Side-chain substitutions in a nanobody directed at a muconolactone isomerase domain

The site on this muconolactone isomerase domain-containing protein from Actinomycetota mixes nonpolar side chains with charged and amide groups across helices and strands. A binder must cover the greasy surface without stranding the polar groups beside it. All structures and effects on binding below were computed from a predicted model of the interface, not measured.

Target sequence: MNSYMVVATFKDGVTQEEIRELIPAEQAQAKVLEEKGLLGVIKVAMPRRTVFIEAFAQDETDLASTIASLPLAKLWDLEFFATTPPAGTLPQ

Starting nanobody: QVQLQESGGGTVQPGGSLKLSCSAAPEIAFLIGYMGWFRQAPGQEREFVAGISIESGTTYYADSVKGRFTISRDNAMNAVYLQMNSVKAEDTAVYYCAAFNFYSRSFSTDEVQYWGQGTQVTVSS

Modelled complex:
Amino acid sequence: MNSYMVVATFKDGVTQEEIRELIPAEQAQAKVLEEKGLLGVIKVAMPRRTVFIEAFAQDETDLASTIASLPLAKLWDLEFFATTPPAGTLPQ
Amino acid sequence: QVQLQESGGGTVQPGGSLKLSCSAAPEIAFLIGYMGWFRQAPGQEREFVAGISIESGTTYYADSVKGRFTISRDNAMNAVYLQMNSVKAEDTAVYYCAAFNFYSRSFSTDEVQYWGQGTQVTVSS
């Protein structure tokens, strides 16, 4: 499995009400994906209306399918970044 | 800018009552899925006290406070309250408001998105 950071920015005009309506389903689906080992740490950056999602997939096609299964995905503009672990395992 | 604002701490006698309040700034409130309280006594680790789901209103309590403390919410004010009844000396601590985004999976300190500055509660005669 490869590691990715997904940057999900809410589209202009998305309201708090639209997000709130989807939260129960978003939580349920995110839990399913986490239990499959497909999601890691998720952080929210409110000033930029952005969600940072650590994700794991075989390739970007599988990644896109995984993220699209989240109910909030239709409200996001998405950018995928392939990531590598830091070199913190080096002896020093 | 303060993202969580706590109030209501102070000194209370054993067996007495105290109410803590915490409000979330409007710009972060819509992303919060859970809010709650942790506490830290001198020389101890920060421990979970009570939490509430913002969407469902489901409440969660540490065993040490069940039956004595009640957490509640006011979603219009983006606020949660901790009603502390029948307080004991062991309830003396700094109480921290904590907010969790709606992806949070537990009331672990590692999952806290925002912390309050803390408010002191002292139970003494």

Residues were numbered sequentially along each chain, not by an antibody scheme. Substituted residues belong to the nanobody and their contact partners to the target. Each variant was built from and compared with the reference, the best design up to that point.

Leu31Phe altered a CDR1 residue lying against the target's Val44 and Met46. Following this substitution, the complex was predicted to be about equally stable. The ring also reached Phe10 and Val51, but the wider contact brought no evident advantage.

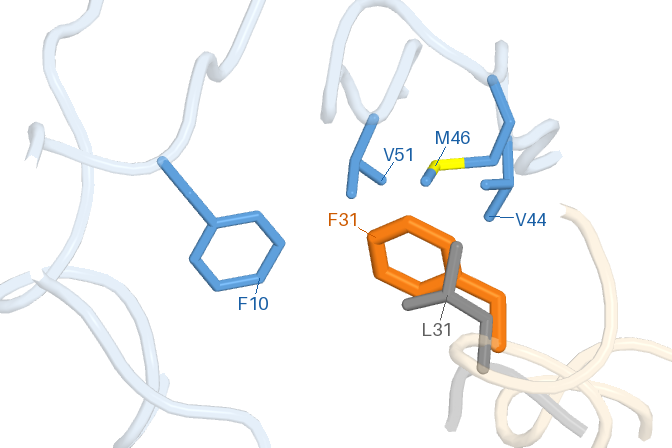
Leu31Phe near Phe10, Val44, Met46 and Val51, with the old side chain gray, the new one orange and target residues blue. Throughout, dashed lines are the polar contacts of just the one model drawn; the text follows the consensus of the predictions, so the two can differ.

Arg105Ser replaced a CDR3 residue that formed a salt bridge with Glu34. The modelled interaction was essentially unaffected. Serine only grazed Glu34, suggesting that the bridge was dispensable.

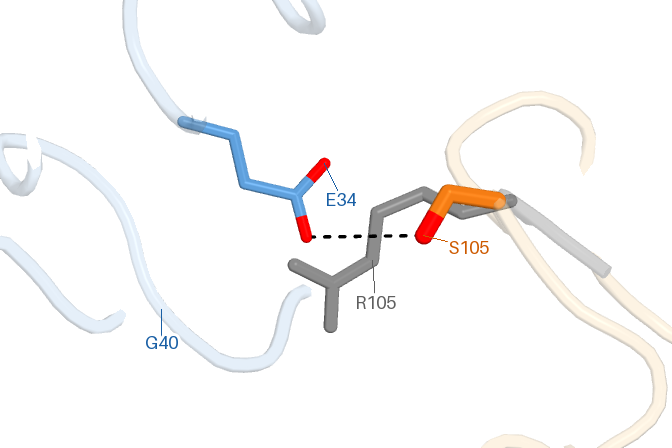
Arg105Ser with target Glu34 and Gly40.

Ile28Val+Phe102Asn changed a CDR1 contact with Met46 and a CDR3 ring that touched Ile23, Glu26 and Leu72 while its backbone hydrogen-bonded to Gln27. The variant was predicted to bind far worse. No reliable pose emerged. Both substitutions removed nonpolar surface, a plausible cause, but their effects could not be separated.

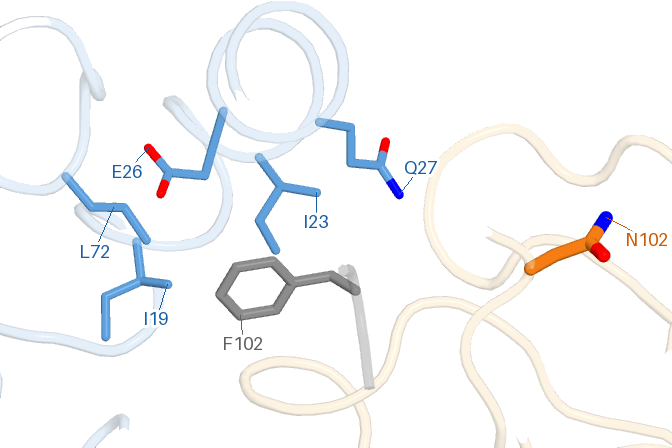
Phe102Asn laid onto the earlier pose, near target Ile23, Glu26, Gln27 and Leu72.

Ile54Phe enlarged a CDR2 residue that only brushed Arg20. Here the substitution kept predicted binding steady. The ring found no lasting partner, which probably explained its neutrality.

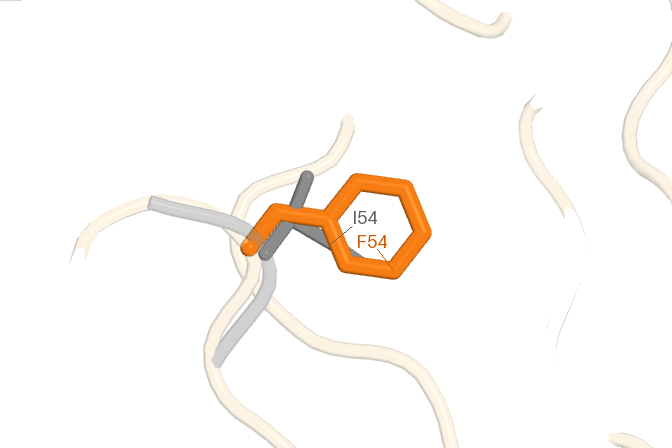
Ile54Phe with the old binder laid onto the new pose and no target residue close enough to draw.

Tyr103Val+Arg105Asn removed the Glu34 salt bridge and a CDR3 tyrosine that hydrogen-bonded to Glu26 and rested against Ala30, Ile42 and Val51. So edited, the binder was expected to bind far less strongly. It could not be placed with confidence. Since serine had been tolerated at 105, loss of the tyrosine was the likelier cause.

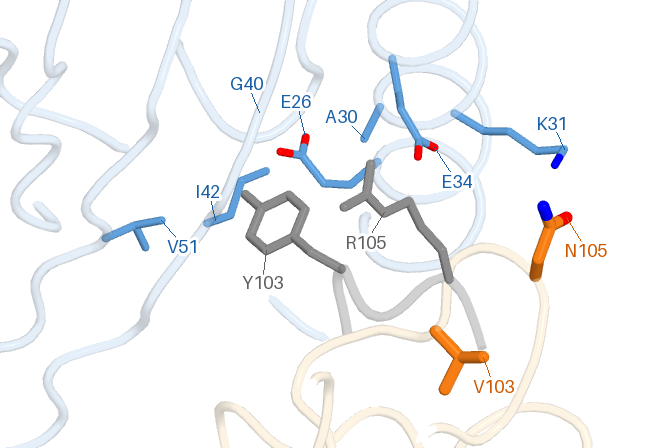
Tyr103Val+Arg105Asn laid onto the earlier pose, near target Glu26, Ala30, Glu34, Ile42 and Val51.

Phe102Leu+Ser104Ala exchanged the ring against Ile23, Glu26 and Leu72, along with a CDR3 serine lacking any steady contact. Predicted affinity came out ahead, and this variant became the reference. Leu102 gave up Leu72 but lay against Ile23, Glu26 and Gln27 and kept the backbone hydrogen bond, while Ala104 made no stable contact. Elsewhere, binder Glu55 met Pro24 and binder Arg105 hydrogen-bonded to the Gly40 backbone. The loop may have settled better, though neither substitution could be credited alone.

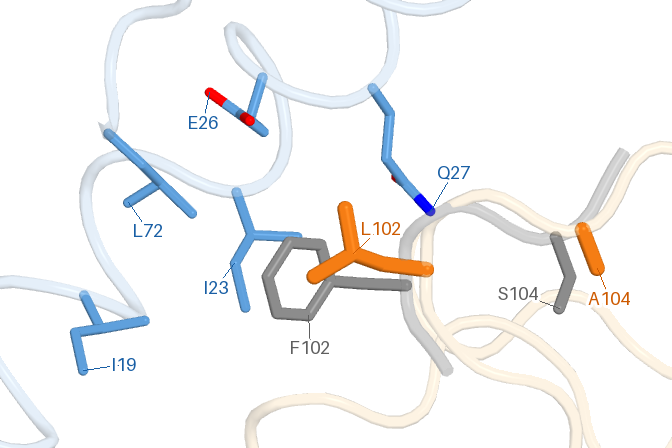
Phe102Leu+Ser104Ala with target Ile23, Glu26, Gln27 and Leu72.

Phe30Val+Tyr103Lys replaced a CDR1 ring, initially against Gln16, Ile19 and Met46, and the tyrosine bonded to Glu26. Following these substitutions, the modelled complex was much less stable. Its pose was uncertain. Lysine could in principle pair with Glu26, but that apparently did not offset the loss of two aromatic rings.

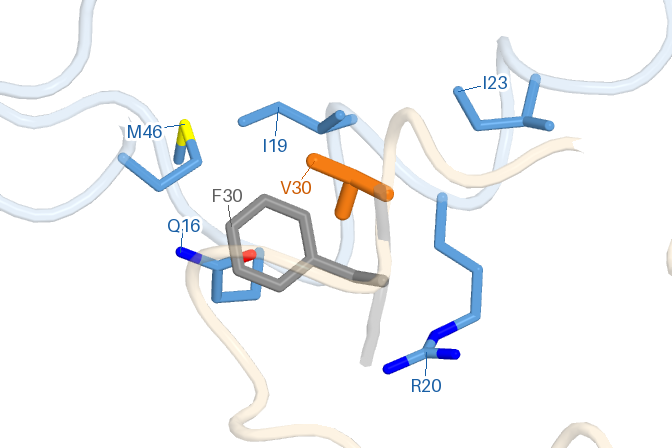
Phe30Val with target Gln16, Ile19, Arg20, Ile23 and Met46.

Glu55Ala shortened an acidic CDR2 residue that touched Pro24. The predicted interaction benefited greatly, and the variant became the reference. Ala55 sat against Ile23, and CDR1 shifted its contacts: binder Ile28 gained Pro47, Leu31 gained Arg49 and Ile32 gained Met46, while Phe30 left Met46. Binder Arg105 lost its Gly40 bond and its packing with Glu34 but kept the salt bridge. Removing a bulky, charged group beside nonpolar residues probably let the nanobody seat more snugly.

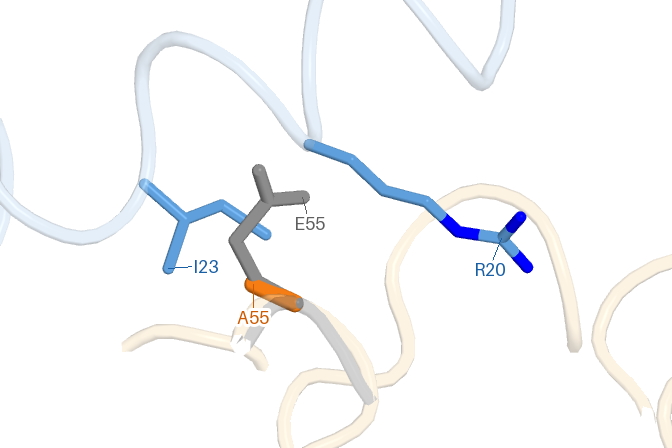
Glu55Ala near target Arg20 and Ile23, with the old binder laid onto the new pose.

Phe30Met+Ile32Thr altered the ring now surrounded by Phe10, Val14, Thr15, Gln16, Ile19 and Arg49, plus a CDR1 contact with Met46. The predictions showed neither gain nor loss. Met30 kept these partners except Phe10 and Val14, while Thr32 scarcely reached Met46 and binder Asn101 lost it. Flexible, nonpolar methionine seemed an adequate stand-in for the ring.

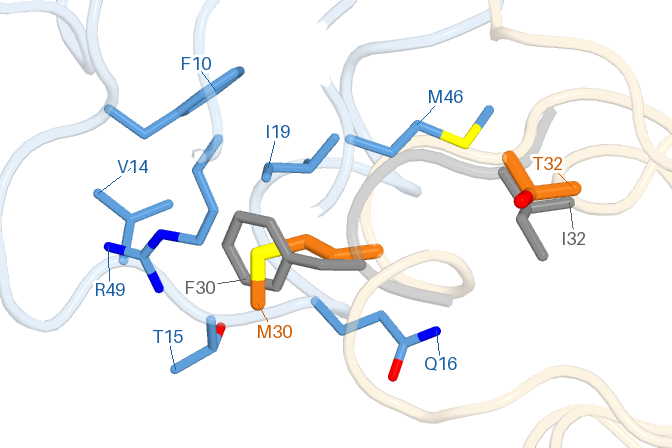
Phe30Met+Ile32Thr with target Phe10, Gln16, Ile19, Met46 and Arg49.

Ser56Thr+Arg105Lys changed a CDR2 serine with no steady partner and the arginine paired with Glu34. Here the substitutions raised predicted binding, and both were carried forward in a new reference. Lysine preserved the salt bridge, and Thr56 lightly touched Pro24. These small differences did not explain the gain or reveal which substitution produced it.

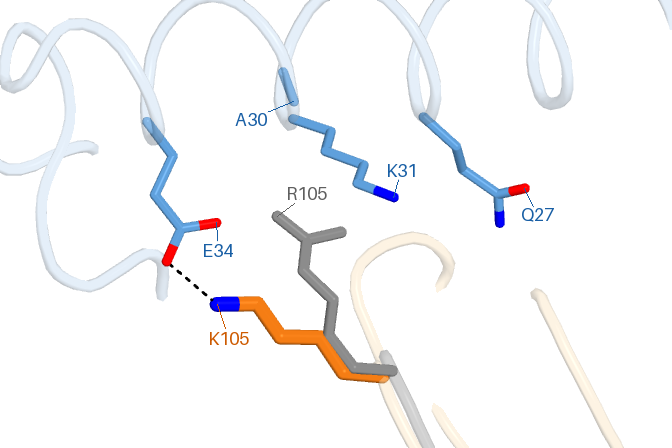
Arg105Lys with target Gln27, Ala30, Lys31 and Glu34.

Tyr34Gly+Tyr103Thr removed a CDR1 hydrogen bond to Gln27 and the CDR3 ring, which by now also touched Val44. With these changes, the binder was expected to hold the target much less strongly. No dependable pose was found. Neither small residue seemed able to reach the partners of the tyrosine it replaced.

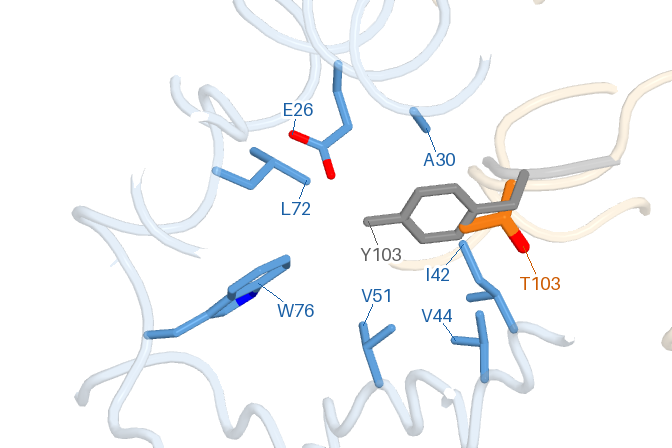
Tyr103Thr laid onto the earlier pose, near target Glu26, Ala30, Ile42, Val44 and Val51.

Leu102Tyr put a ring where leucine touched Ile23 and bonded through its backbone to Gln27. Set against the reference, computed affinity came out even. Tyrosine kept both contacts and added Leu72, and binder Ala55 gained Arg20. However, binder Ile54 lost Arg20, Tyr103 lost Val51 and framework Asn78 lost a hydrogen bond to Gln16, so the changes may have cancelled.

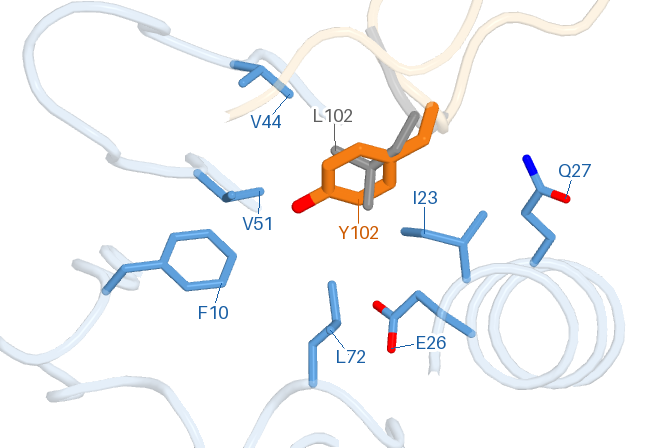
Leu102Tyr with target Ile23, Glu26, Gln27 and Leu72.

Lys105Glu reversed the charge of the residue bridging to Glu34. Following the reversal, the complex was predicted to be less stable. Two carboxylates now lay close together; binder Phe30 also lost Phe10 and Ile54 lost Arg20, although Leu31 gained Ile19. Given the earlier tolerance of serine, repulsion was a likelier explanation than the missing bridge.

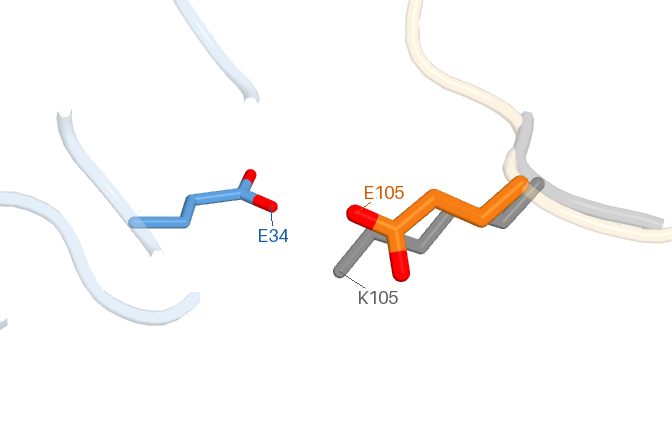
Lys105Glu with target Glu34.

Ile28Leu+Tyr34Trp changed the residue against Met46 and Pro47 and the tyrosine bonded to Gln27. The modelled interaction suffered. Leu28 retained only a marginal contact with Met46, and Trp34 leaned on Gln27 without the hydrogen bond, while binder Val2 picked up Pro47. Either loss could have been responsible.

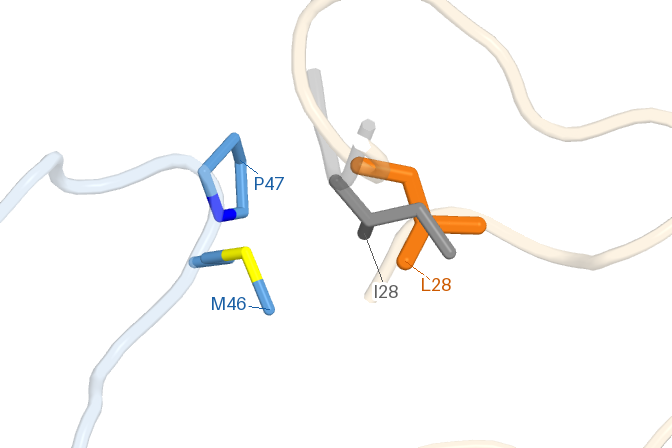
Ile28Leu with target Met46 and Pro47.

Phe30Gln+Tyr103Val replaced the ring between Phe10 and Ile19 and the ring spanning Glu26 to Val51. The variant was predicted to bind far worse and was dropped. Its placement was unreliable. Glutamine presumably suited the nonpolar neighbours poorly, and valine offered neither the reach nor the hydroxyl of tyrosine.

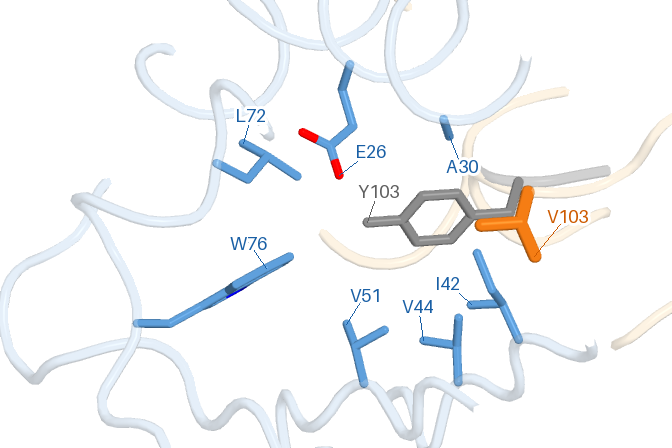
Tyr103Val laid onto the earlier pose, near target Glu26, Ala30, Ile42, Val44 and Val51.

Ala55Ile+Tyr103Leu enlarged the residue against Ile23 and replaced the tyrosine bonded to Glu26. Here the pair sharply lowered predicted binding. The model gave no trustworthy pose. Leucine was nonpolar but could not supply the hydrogen bond, and isoleucine may have crowded Ile23.

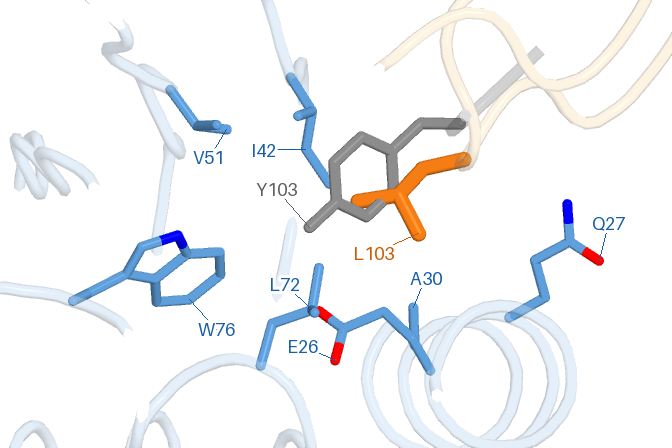
Tyr103Leu with target Glu26, Ala30, Ile42 and Val51.

Phe30Tyr added a hydroxyl to the ring contacting Phe10, Val14, Thr15, Gln16, Ile19 and Arg49. Thus modified, the binder was expected to bind less strongly. Tyr30 lost Phe10, Val14 and Thr15; binder Ile54 lost Arg20, and Leu31 gained Ile19. Because methionine had been tolerated despite also losing contacts, the likely problem was a polar tip on a rigid ring in a snug, largely nonpolar pocket.

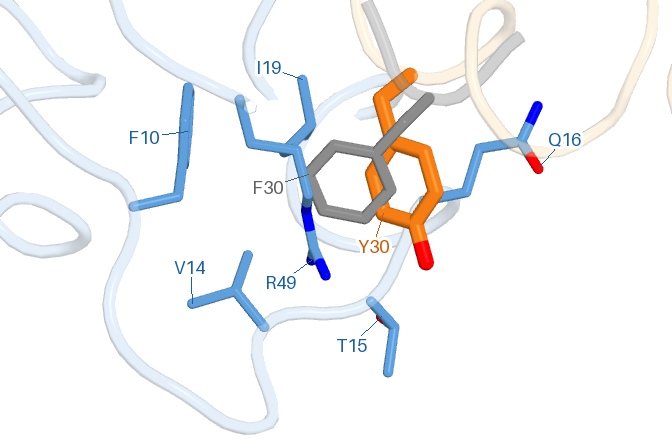
Phe30Tyr with target Phe10, Val14, Thr15, Gln16, Ile19 and Arg49.

Thr56Tyr+Tyr103His changed a residue that skimmed Pro24 and the tyrosine between Glu26 and the target's strands. Predicted affinity came out far behind the reference. The pose was again unresolved. Histidine, though aromatic, was probably too short and polar to replace tyrosine, but interference from Tyr56 could not be excluded.

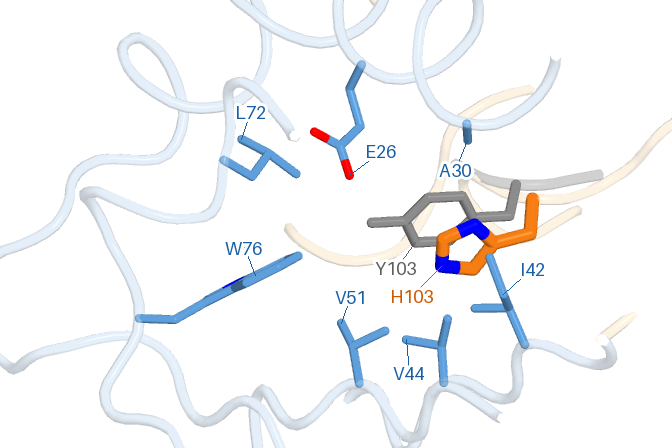
Tyr103His laid onto the earlier pose, near target Glu26, Ala30, Ile42, Val44 and Val51.

The best design overall carried Glu55Ala+Ser56Thr+Phe102Leu+Ser104Ala+Arg105Lys. It was predicted to bind far better than the starting nanobody, with a confidently modelled interface.

Final nanobody: QVQLQESGGGTVQPGGSLKLSCSAAPEIAFLIGYMGWFRQAPGQEREFVAGISIATGTTYYADSVKGRFTISRDNAMNAVYLQMNSVKAEDTAVYYCAAFNLYAKSFSTDEVQYWGQGTQVTVSS

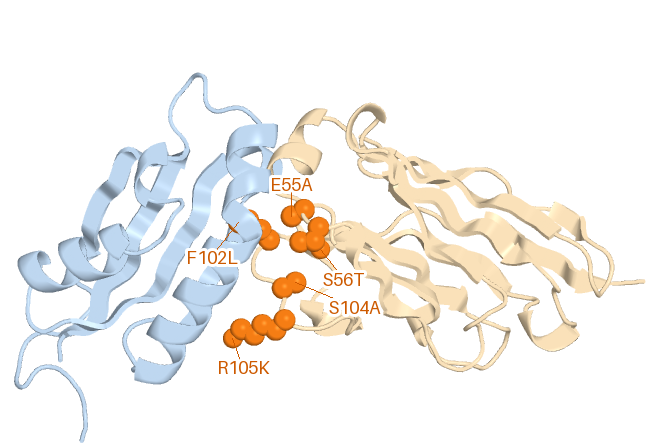
The whole final complex, with the target pale blue, the binder pale orange and side chains differing from the start as orange spheres.

The predictions favored an interface carried by CDR1 and CDR3. Binder Tyr103 combined a ring against target Ala30, Ile42, Val44 and Val51 with a hydrogen bond to Glu26; every variant lacking it fared far worse, although each carried a second substitution. Binder position 30 suited phenylalanine, or apparently methionine, near target Phe10 and Ile19, but not tyrosine. Position 102 accepted leucine or an aromatic ring beside target Ile23, and position 31 took leucine or phenylalanine over target Val44 and Met46. Binder Ile28 and Tyr34 appeared worth retaining for their contacts with target Met46 and Gln27, respectively.

At the edges, the predictions favored small, uncharged alanine over glutamate at binder position 55, and a basic or small neutral residue at 105, avoiding an acid opposite target Glu34. Extra aromatic bulk at binder positions 31, 54 and 102 offered no predicted advantage.